# Changes to a minibinder against a DUF892 family protein

The binder covered a mostly helical surface of a DUF892 family protein from a Kiritimatiellia bacterium, where aromatic and aliphatic side chains lay among charged ones. All structures and effects described here came from computational prediction, and real binding may differ.

Target sequence: MTVHTAEDILAEARYFHHHLKVFYQALEHKVERPKVRLILEYLCRHEERMENMLAEYRDDITAKISHTWFKHMPGDSIDAVIASVDARPDMTLDELLIMAMKFEDCFINLYRHVADQAVSVEVKEVFETLEKESIKDRTNLARNLVNMQDL

Starting binder, 63 residues: MKKMSPEEAAERFSLINEIMNGGPAEAYRKELKKKGLTVDQGYEILDKMSVEELKEVYRKFSR

Computed backbone of the complex, before any changes:
């Protein structure tokens, strides 16, 4: 049985954002449409910001609530979502928006699930905060991407 | 420097995720703990490896 602490979950989330950055970078070099390439550059920076933000949470949580036991959550992994995405060189802006929202939903679902499973009030509050911030971020990202589409 | 394709990026991530969370994970995470390494450090180590090195790690810690 694999055991996940709050620290372990945050490390995984941070790595998933890192990997999404790498994936968007690779796709940026493949896509044919200049506007799609520009939006991928924005998405790369977005993932980097999320990765960095989570590093700050890890430092705080390690000081307060280390080594809380969690059961492994069910659901799709980021690599399964990547495998399901049709990332073609000729992909449209609408297709890219759909893909980006699927990835954001993975993080929201992860944080919600961890918060629901947490036995510690401190851990639960951290992941509820991460869930709420991720929902706000998804909304802001969707609005920003639509606005960039109109340029 | 040759740029990584989206297909290569996906393969690398899939291998790393399998090593940390799939079939090899019990053995690999036990080795990390034996060495006093965190899960985060485990990811950092794998992220520096080539696809070929990742495949070797996968085989080593599989059954």
């Amino acid at each position: 049985m694999t055991v996940h602490t709050a620290e372990d979950i945050l490390a995984e989330a941070r790595y998933f954002h890192h990997h999404l950055k790498v994936f968007y970078q690779a796709l940026e070099h493949k896509v044919e449409r200049p506007k799609v390439r520009l939006i991928l550059e924005y998405l790369c920076r977005h993932e980097e910001r999320m990765e960095n933000m989570l590093a700050e949470y890890r430092d705080d949580i390690t000081a307060k609530i280390s080594h809380t036991w969690f059961k492994h959550m069910p659901g799709d992994s980021i690599d399964a979502v990547i495998a399901s995405v049709d990332a073609r060189p000729d992909m449209t802006l609408d297709e890219l928006l759909i893909m980006a929202m699927k990835f954001e939903d993975c993080f929201i679902n992860l944080y919600r699930h961890v918060a629901d499973q947490a036995v510690s009030v401190e851990v639960k509050e951290v992941f509820e905060t991460l869930e709420k911030e991720s929902i706000k971020d998804r909304t802001n990202l969707a609005r920003n991407l639509v606005n960039m589409q109109d340029l | 420097m040759k740029k990584m394709s989206p297909e290569e990026a996906a393969e690398r991530f899939s291998l790393i995720n399998e090593i940390m969370n799939g079939g090899p994970a019990e053995a690999y995470r036990k080795e990390l703990k034996k060495k006093g390494l965190t899960v985060d450090q485990g990811y950092e180590i794998l992220d520096k490896m080539s696809v070929e090195e990742l495949k070797e790690v996968y085989r080593k810690f599989s059954r």

Every change was made in the binder. Each design was built on and compared with the working design, the best one up to that point.

## K3→E, P6→V and V39→A

The predicted affinity class for K3→E, P6→V and V39→A was severely compromised. Binder K3 had rested on target H29, P6 in helix 1 on target F23, A26, L27 and K30, and V39 in helix 3 on target D8 and A11. The variant could not be placed reliably, so the responsible change was unclear. The starting binder remained the working design.

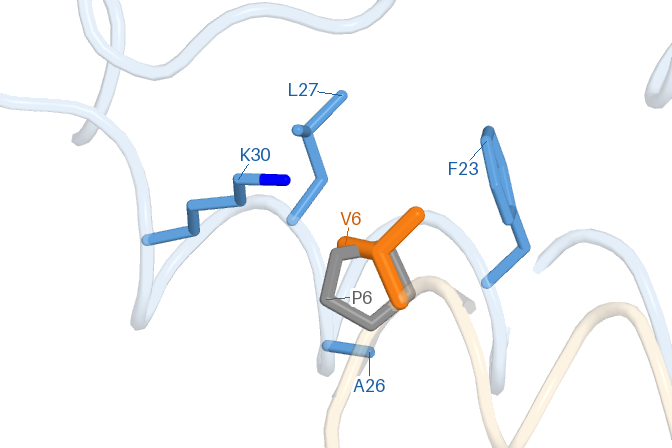
P6→V overlaid on the earlier pose near target F23, A26, L27 and K30, with the old side chain gray, the new one orange and target residues blue. Throughout, dashed lines are the polar contacts of just the one model drawn; the discussion ignores those that don't recur across predictions.

## K3→E, P6→V and D47→E

With K3→E, P6→V and D47→E, the predicted binding outlook was about neutral, and the changes were not kept. Binder E3 still met target H29, and V6 retained the hydrophobic contacts but not target K30. Binder E47 stayed against target Y15 without aspartate's hydrogen bond to target H18. Since the first two changes were tolerated here, V39→A was the likeliest cause of the preceding loss.

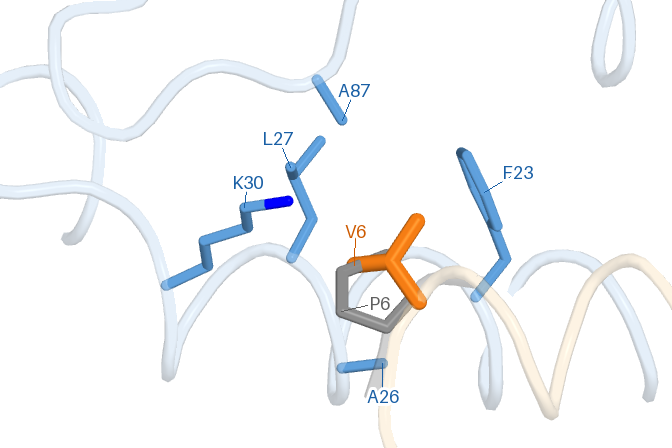
P6→V with target F23, A26, L27, K30 and A87.

## S14→D and Y43→I

Following S14→D and Y43→I, modelled binding fell sharply, and no dependable pose emerged. Binder Y43 in helix 3 had lain against target E12 and Y15, a broad contact that isoleucine may not reproduce. Binder S14 had only grazed target D79, where an added carboxylate could be repelled. Both changes were dropped.

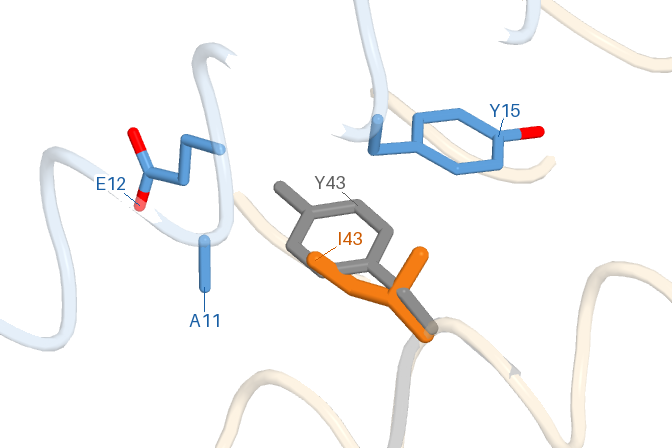
Y43→I overlaid on the earlier pose near target A11, E12 and Y15.

## M4→L, A9→R and V39→T

Introduced together, M4→L, A9→R and V39→T gave a much weaker expected affinity and were discarded. Binder M4 had brushed target V22 and A26, A9 had sat against target F23, and V39 against target D8 and A11. A long, charged arginine may have fitted poorly beside F23, but without a credible pose this remained conjecture.

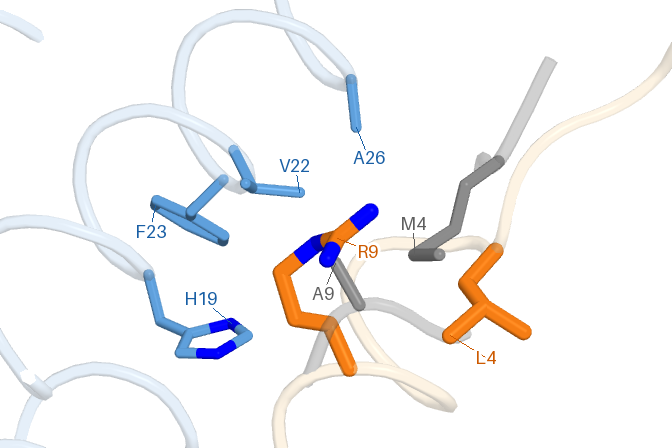
A9→R and M4→L with target H19, V22, F23 and A26.

## N17→Q and A25→K

For N17→Q and A25→K, the predicted affinity class was improved. In helix 1, binder N17 had hydrogen-bonded to target D79, whereas the longer glutamine lay against target F16. Binder loop residue A25 had made no stable contact, while lysine reached target T2 and hydrogen-bonded to target H4. Either added reach could have helped, and this became the working design.

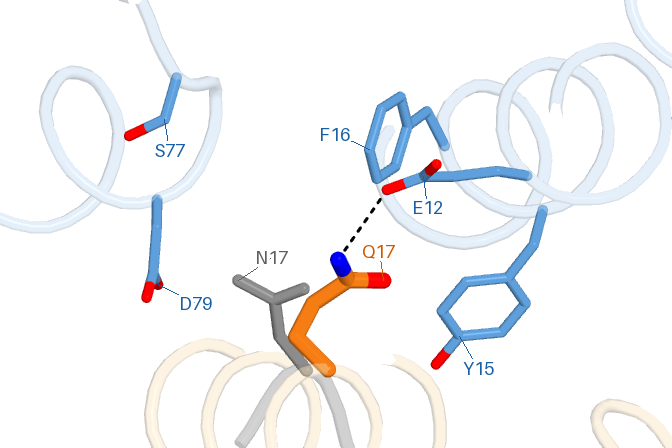
N17→Q with target E12, Y15, F16, S77 and D79.

## P6→R, Q17→M and R29→K

The computed binding outlook for P6→R, Q17→M and R29→K was strongly negative, with no reliable placement. Arginine brought bulk and charge to where binder P6 had met target A26, L27, K30 and A87. Binder Q17 had contacted target F16, and R29 in helix 2 now paired with target D8, a salt bridge that lysine might make less well. None of the changes was retained.

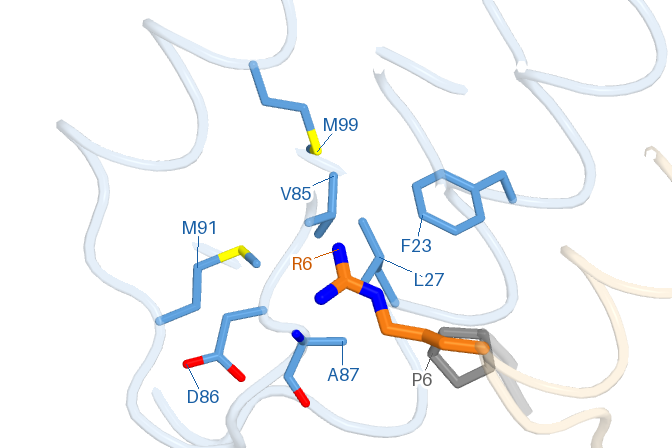
P6→R overlaid on the earlier pose near target F23, L27, A87 and neighbors.

## A10→N, R12→H and V39→S

After A10→N, R12→H and V39→S, predicted binding was enhanced. Binder A10 had only skimmed target D79 and I82, but asparagine hydrogen-bonded to target H19 and fitted against target F23 and I82. Binder S39 exchanged valine's contact with target A11 for a hydrogen bond to target D8. Binder H12 lightly touched target Y15, where arginine had made no steady contact.

Elsewhere, binder P6 regained target F23, and D40 settled against target R14 and R58. The binder's A9 backbone lost its hydrogen bond to target H19, F13 left target I78, and K25 left target T2. The new polar contacts plausibly outweighed these losses, although no change was tested alone. All three were carried into the working design.

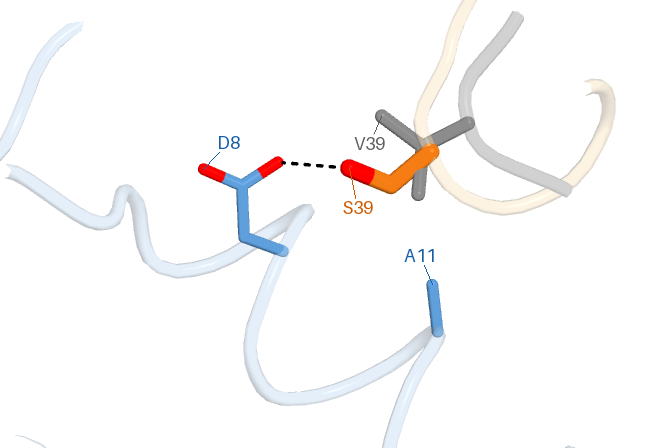
V39→S with target D8 and A11.

## M4→Y and F13→L

In the model, M4→Y and F13→L gave a greatly reduced affinity and an unresolved pose, so neither was kept. Binder M4 had been marginal, near target V22 and A26. Binder F13 in helix 1 had nestled among target Y15, F16, H19 and I82, and the smaller leucine probably filled this aromatic site less well.

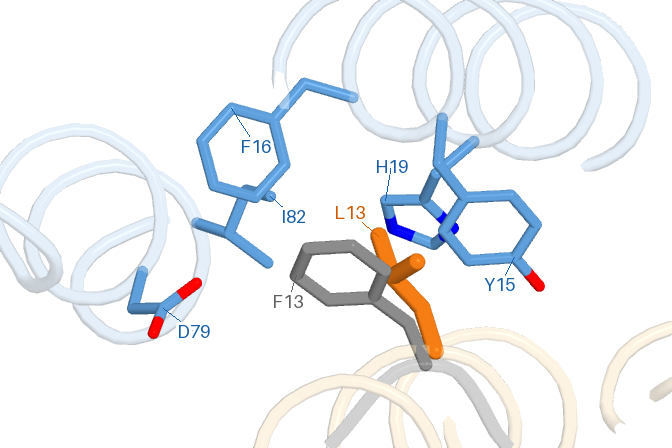
F13→L overlaid on the earlier pose near target Y15, F16, H19 and I82.

## E26→Q, K33→I and D40→N

The expected affinity class for E26→Q, K33→I and D40→N was heavily compromised, and the set was rejected. Binder D40 in helix 3 had formed salt bridges with target R14 and R58, which neutral asparagine cannot make. Binder E26 had hydrogen-bonded to target T2 and H4, while K33 had no lasting contact. Losing the charge at 40 was a plausible cause, though no trustworthy pose was available to support it.

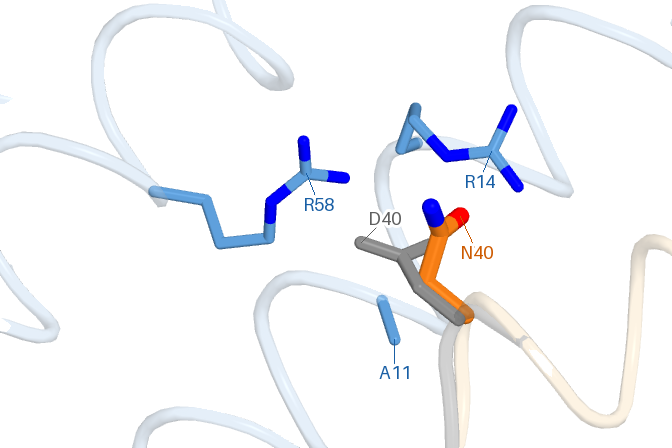
D40→N overlaid on the earlier pose near target A11, R14 and R58.

## P6→V and R59→K

For P6→V and R59→K, the modelled outlook was essentially neutral. Valine again preserved the hydrophobic contacts, with target F23, A26, L27 and A87, while losing target K30. Binder position 59 in helix 4 stayed out of contact, and the hydrogen bond from binder N10 to target H19 disappeared. The working design stood.

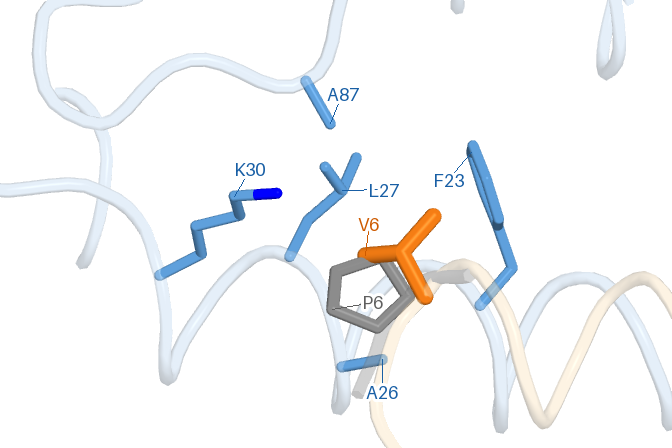
P6→V with target F23, A26, L27, K30 and A87.

## H12→F, S39→R and E44→D

Following H12→F, S39→R and E44→D, computed binding dropped steeply. Binder R39 replaced serine's hydrogen bond to target D8 with a salt bridge, D44 preserved the pairing with target R14, and F12 still only grazed target Y15. However, the binder shifted, separating its N10 from target H19 and F23 and its F13 from target F16. Accommodating the long arginine may have displaced helix 1. The changes were abandoned.

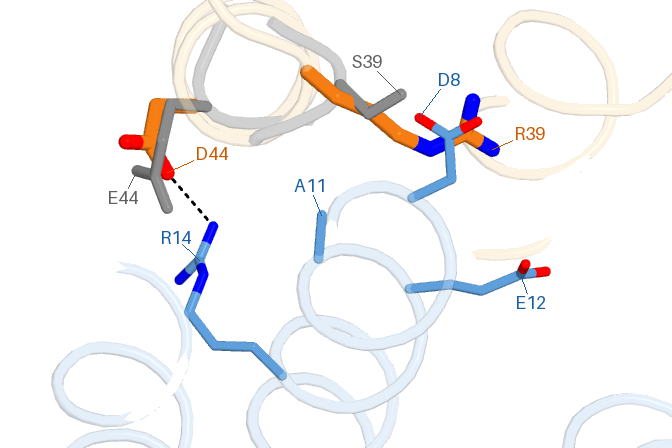
S39→R and E44→D with target D8, A11, E12 and R14.

## E7→A and E44→Q

Together, E7→A and E44→Q gave a far lower predicted affinity, without a convincing pose. Binder E7 in helix 1 had paired with target K30, and E44 in helix 3 with target R14. Both changes removed a charge facing a basic residue, suggesting that at least one of these salt bridges mattered. Both glutamates were retained.

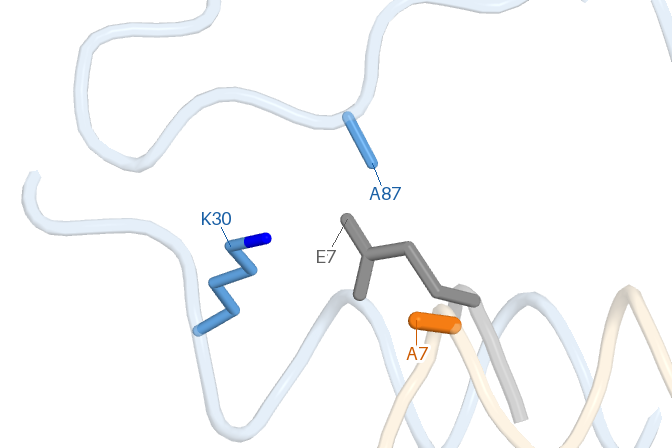
E7→A overlaid on the earlier pose near target K30 and A87.

## E7→Q, F13→M and D47→V

The modelled affinity class for E7→Q, F13→M and D47→V was severely compromised, and the binder's position was uncertain. The changes removed the charge facing target K30, the ring among target Y15, F16, H19 and I82, and the carboxylate hydrogen-bonded to target Y15 and H18. Any of these could have explained the loss, and none was adopted.

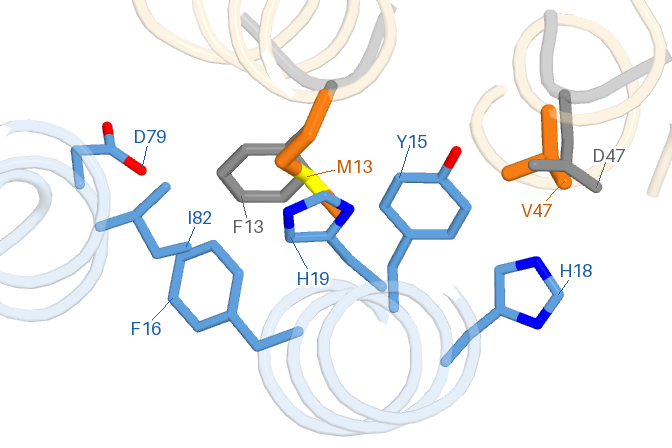
F13→M and D47→V overlaid on the earlier pose near target Y15, F16, H18, H19 and I82.

## P6→K, N21→H and E44→F

With P6→K, N21→H and E44→F, the predicted outlook was strongly negative, and the working design was unchanged. No reliable complex was obtained. As with arginine earlier, lysine at binder position 6 may have suited the hydrophobic patch beside target K30 poorly. The other changes replaced binder N21, which had hydrogen-bonded to target E12, and removed the charge facing target R14.

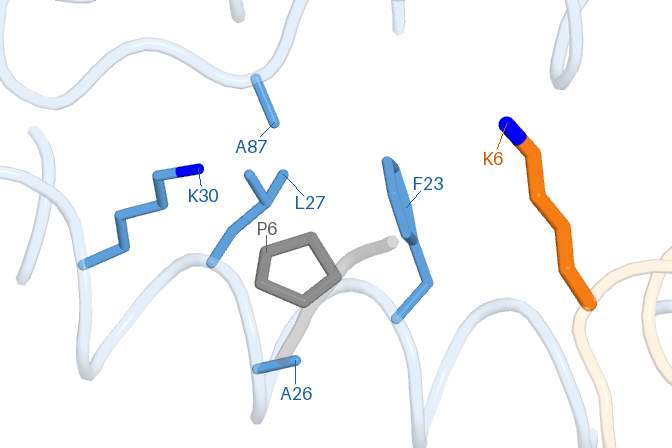
P6→K overlaid on the earlier pose near target F23, A26, L27, K30 and A87.

## M4→F and E26→A

After M4→F and E26→A, expected binding was about the same, and neither was carried forward. Binder F4, like methionine, only brushed target V22 and A26. Alanine at binder position 26 gave up the hydrogen bonds to target T2 and H4, so these appeared dispensable. This cast more suspicion on F13→L and D40→N in the earlier designs.

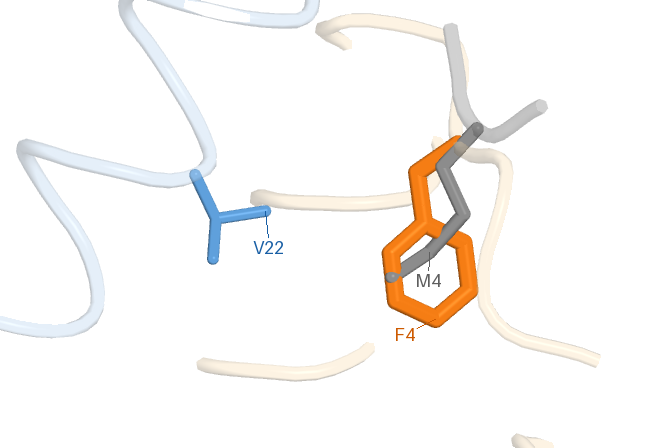
M4→F with target V22.

## E26→T and Y43→V

Introduced into the binder, E26→T and Y43→V gave a much poorer computed affinity, with no settled pose, and were dropped. Binder E26 had bonded to target T2 and H4 but had already tolerated alanine. The likelier cause was loss of the binder's Y43 ring, which had covered target A11, E12 and Y15.

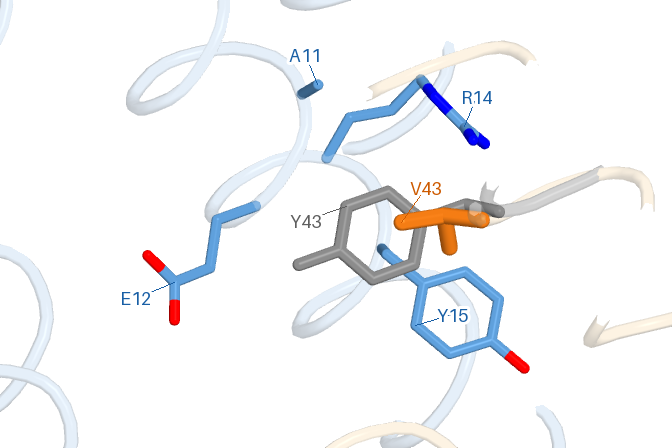
Y43→V overlaid on the earlier pose near target A11, E12, R14 and Y15.

## H12→Y, Q17→K and D47→N

For H12→Y, Q17→K and D47→N, the predicted affinity class was greatly compromised, and the design was set aside. Binder K17 kept glutamine's contact with target F16 and added target Y15, a hydrogen bond to target H19 and a salt bridge with target D79. Binder N47 still hydrogen-bonded to target Y15 and H18 but no longer lay against H18, and Y12 lost the light contact with Y15. Meanwhile, binder F13 moved from target F16 and I82 toward target H18 and V22. Lysine may have crowded the ring out, although the contacts did not clearly explain so large a loss.

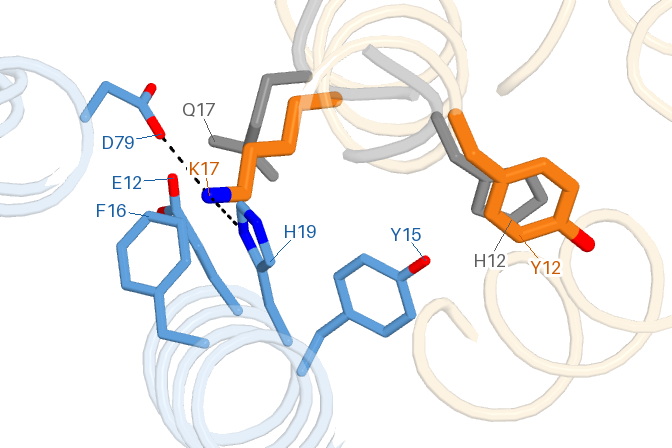
Q17→K and H12→Y with target E12, Y15, F16, H19 and D79.

## The final design

The best design overall combined A10→N, R12→H, N17→Q, A25→K and V39→S. It was predicted to bind far better than the starting binder, through a confidently modelled interface.

Final binder: MKKMSPEEANEHFSLIQEIMNGGPKEAYRKELKKKGLTSDQGYEILDKMSVEELKEVYRKFSR

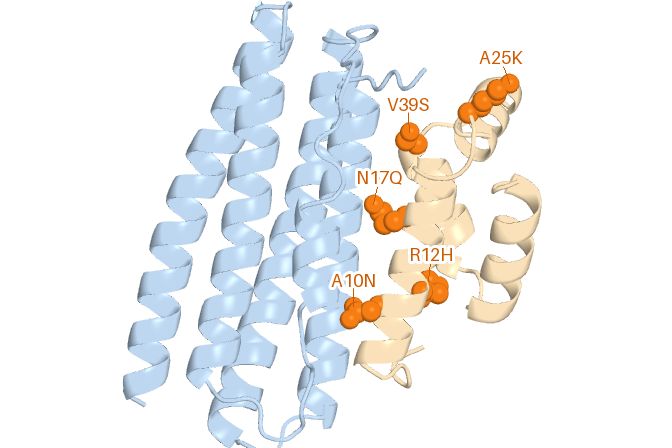
The final complex, with the target pale blue, the binder pale orange and side chains that differ from the start as orange spheres.

## What the predictions favored

The predictions favored aromatic rings at binder position 13, among target Y15, F16, H19 and I82, and at 43, over target A11, E12 and Y15. Binder position 6 suited a compact nonpolar residue, proline or valine, against target F23, A26 and L27. Acids were preferred at binder 7, facing target K30, and at 40 and 44, facing target R14 and, for 40, R58.

Modest polar side chains completed the favored interface: binder N10 at target H19, Q17 at target F16, S39 at target D8 and D47 at target Y15 and H18. Binder positions 4, 26 and 59 tolerated some substitution.

The predictions argued against replacing either ring with an aliphatic side chain, neutralizing the acids that faced basic residues, or placing long basic side chains at binder 6, 9, 17 or 39. New salt bridges did not rescue designs in which binder F13 left target F16. Because changes always came in groups, each of these preferences remained an inference.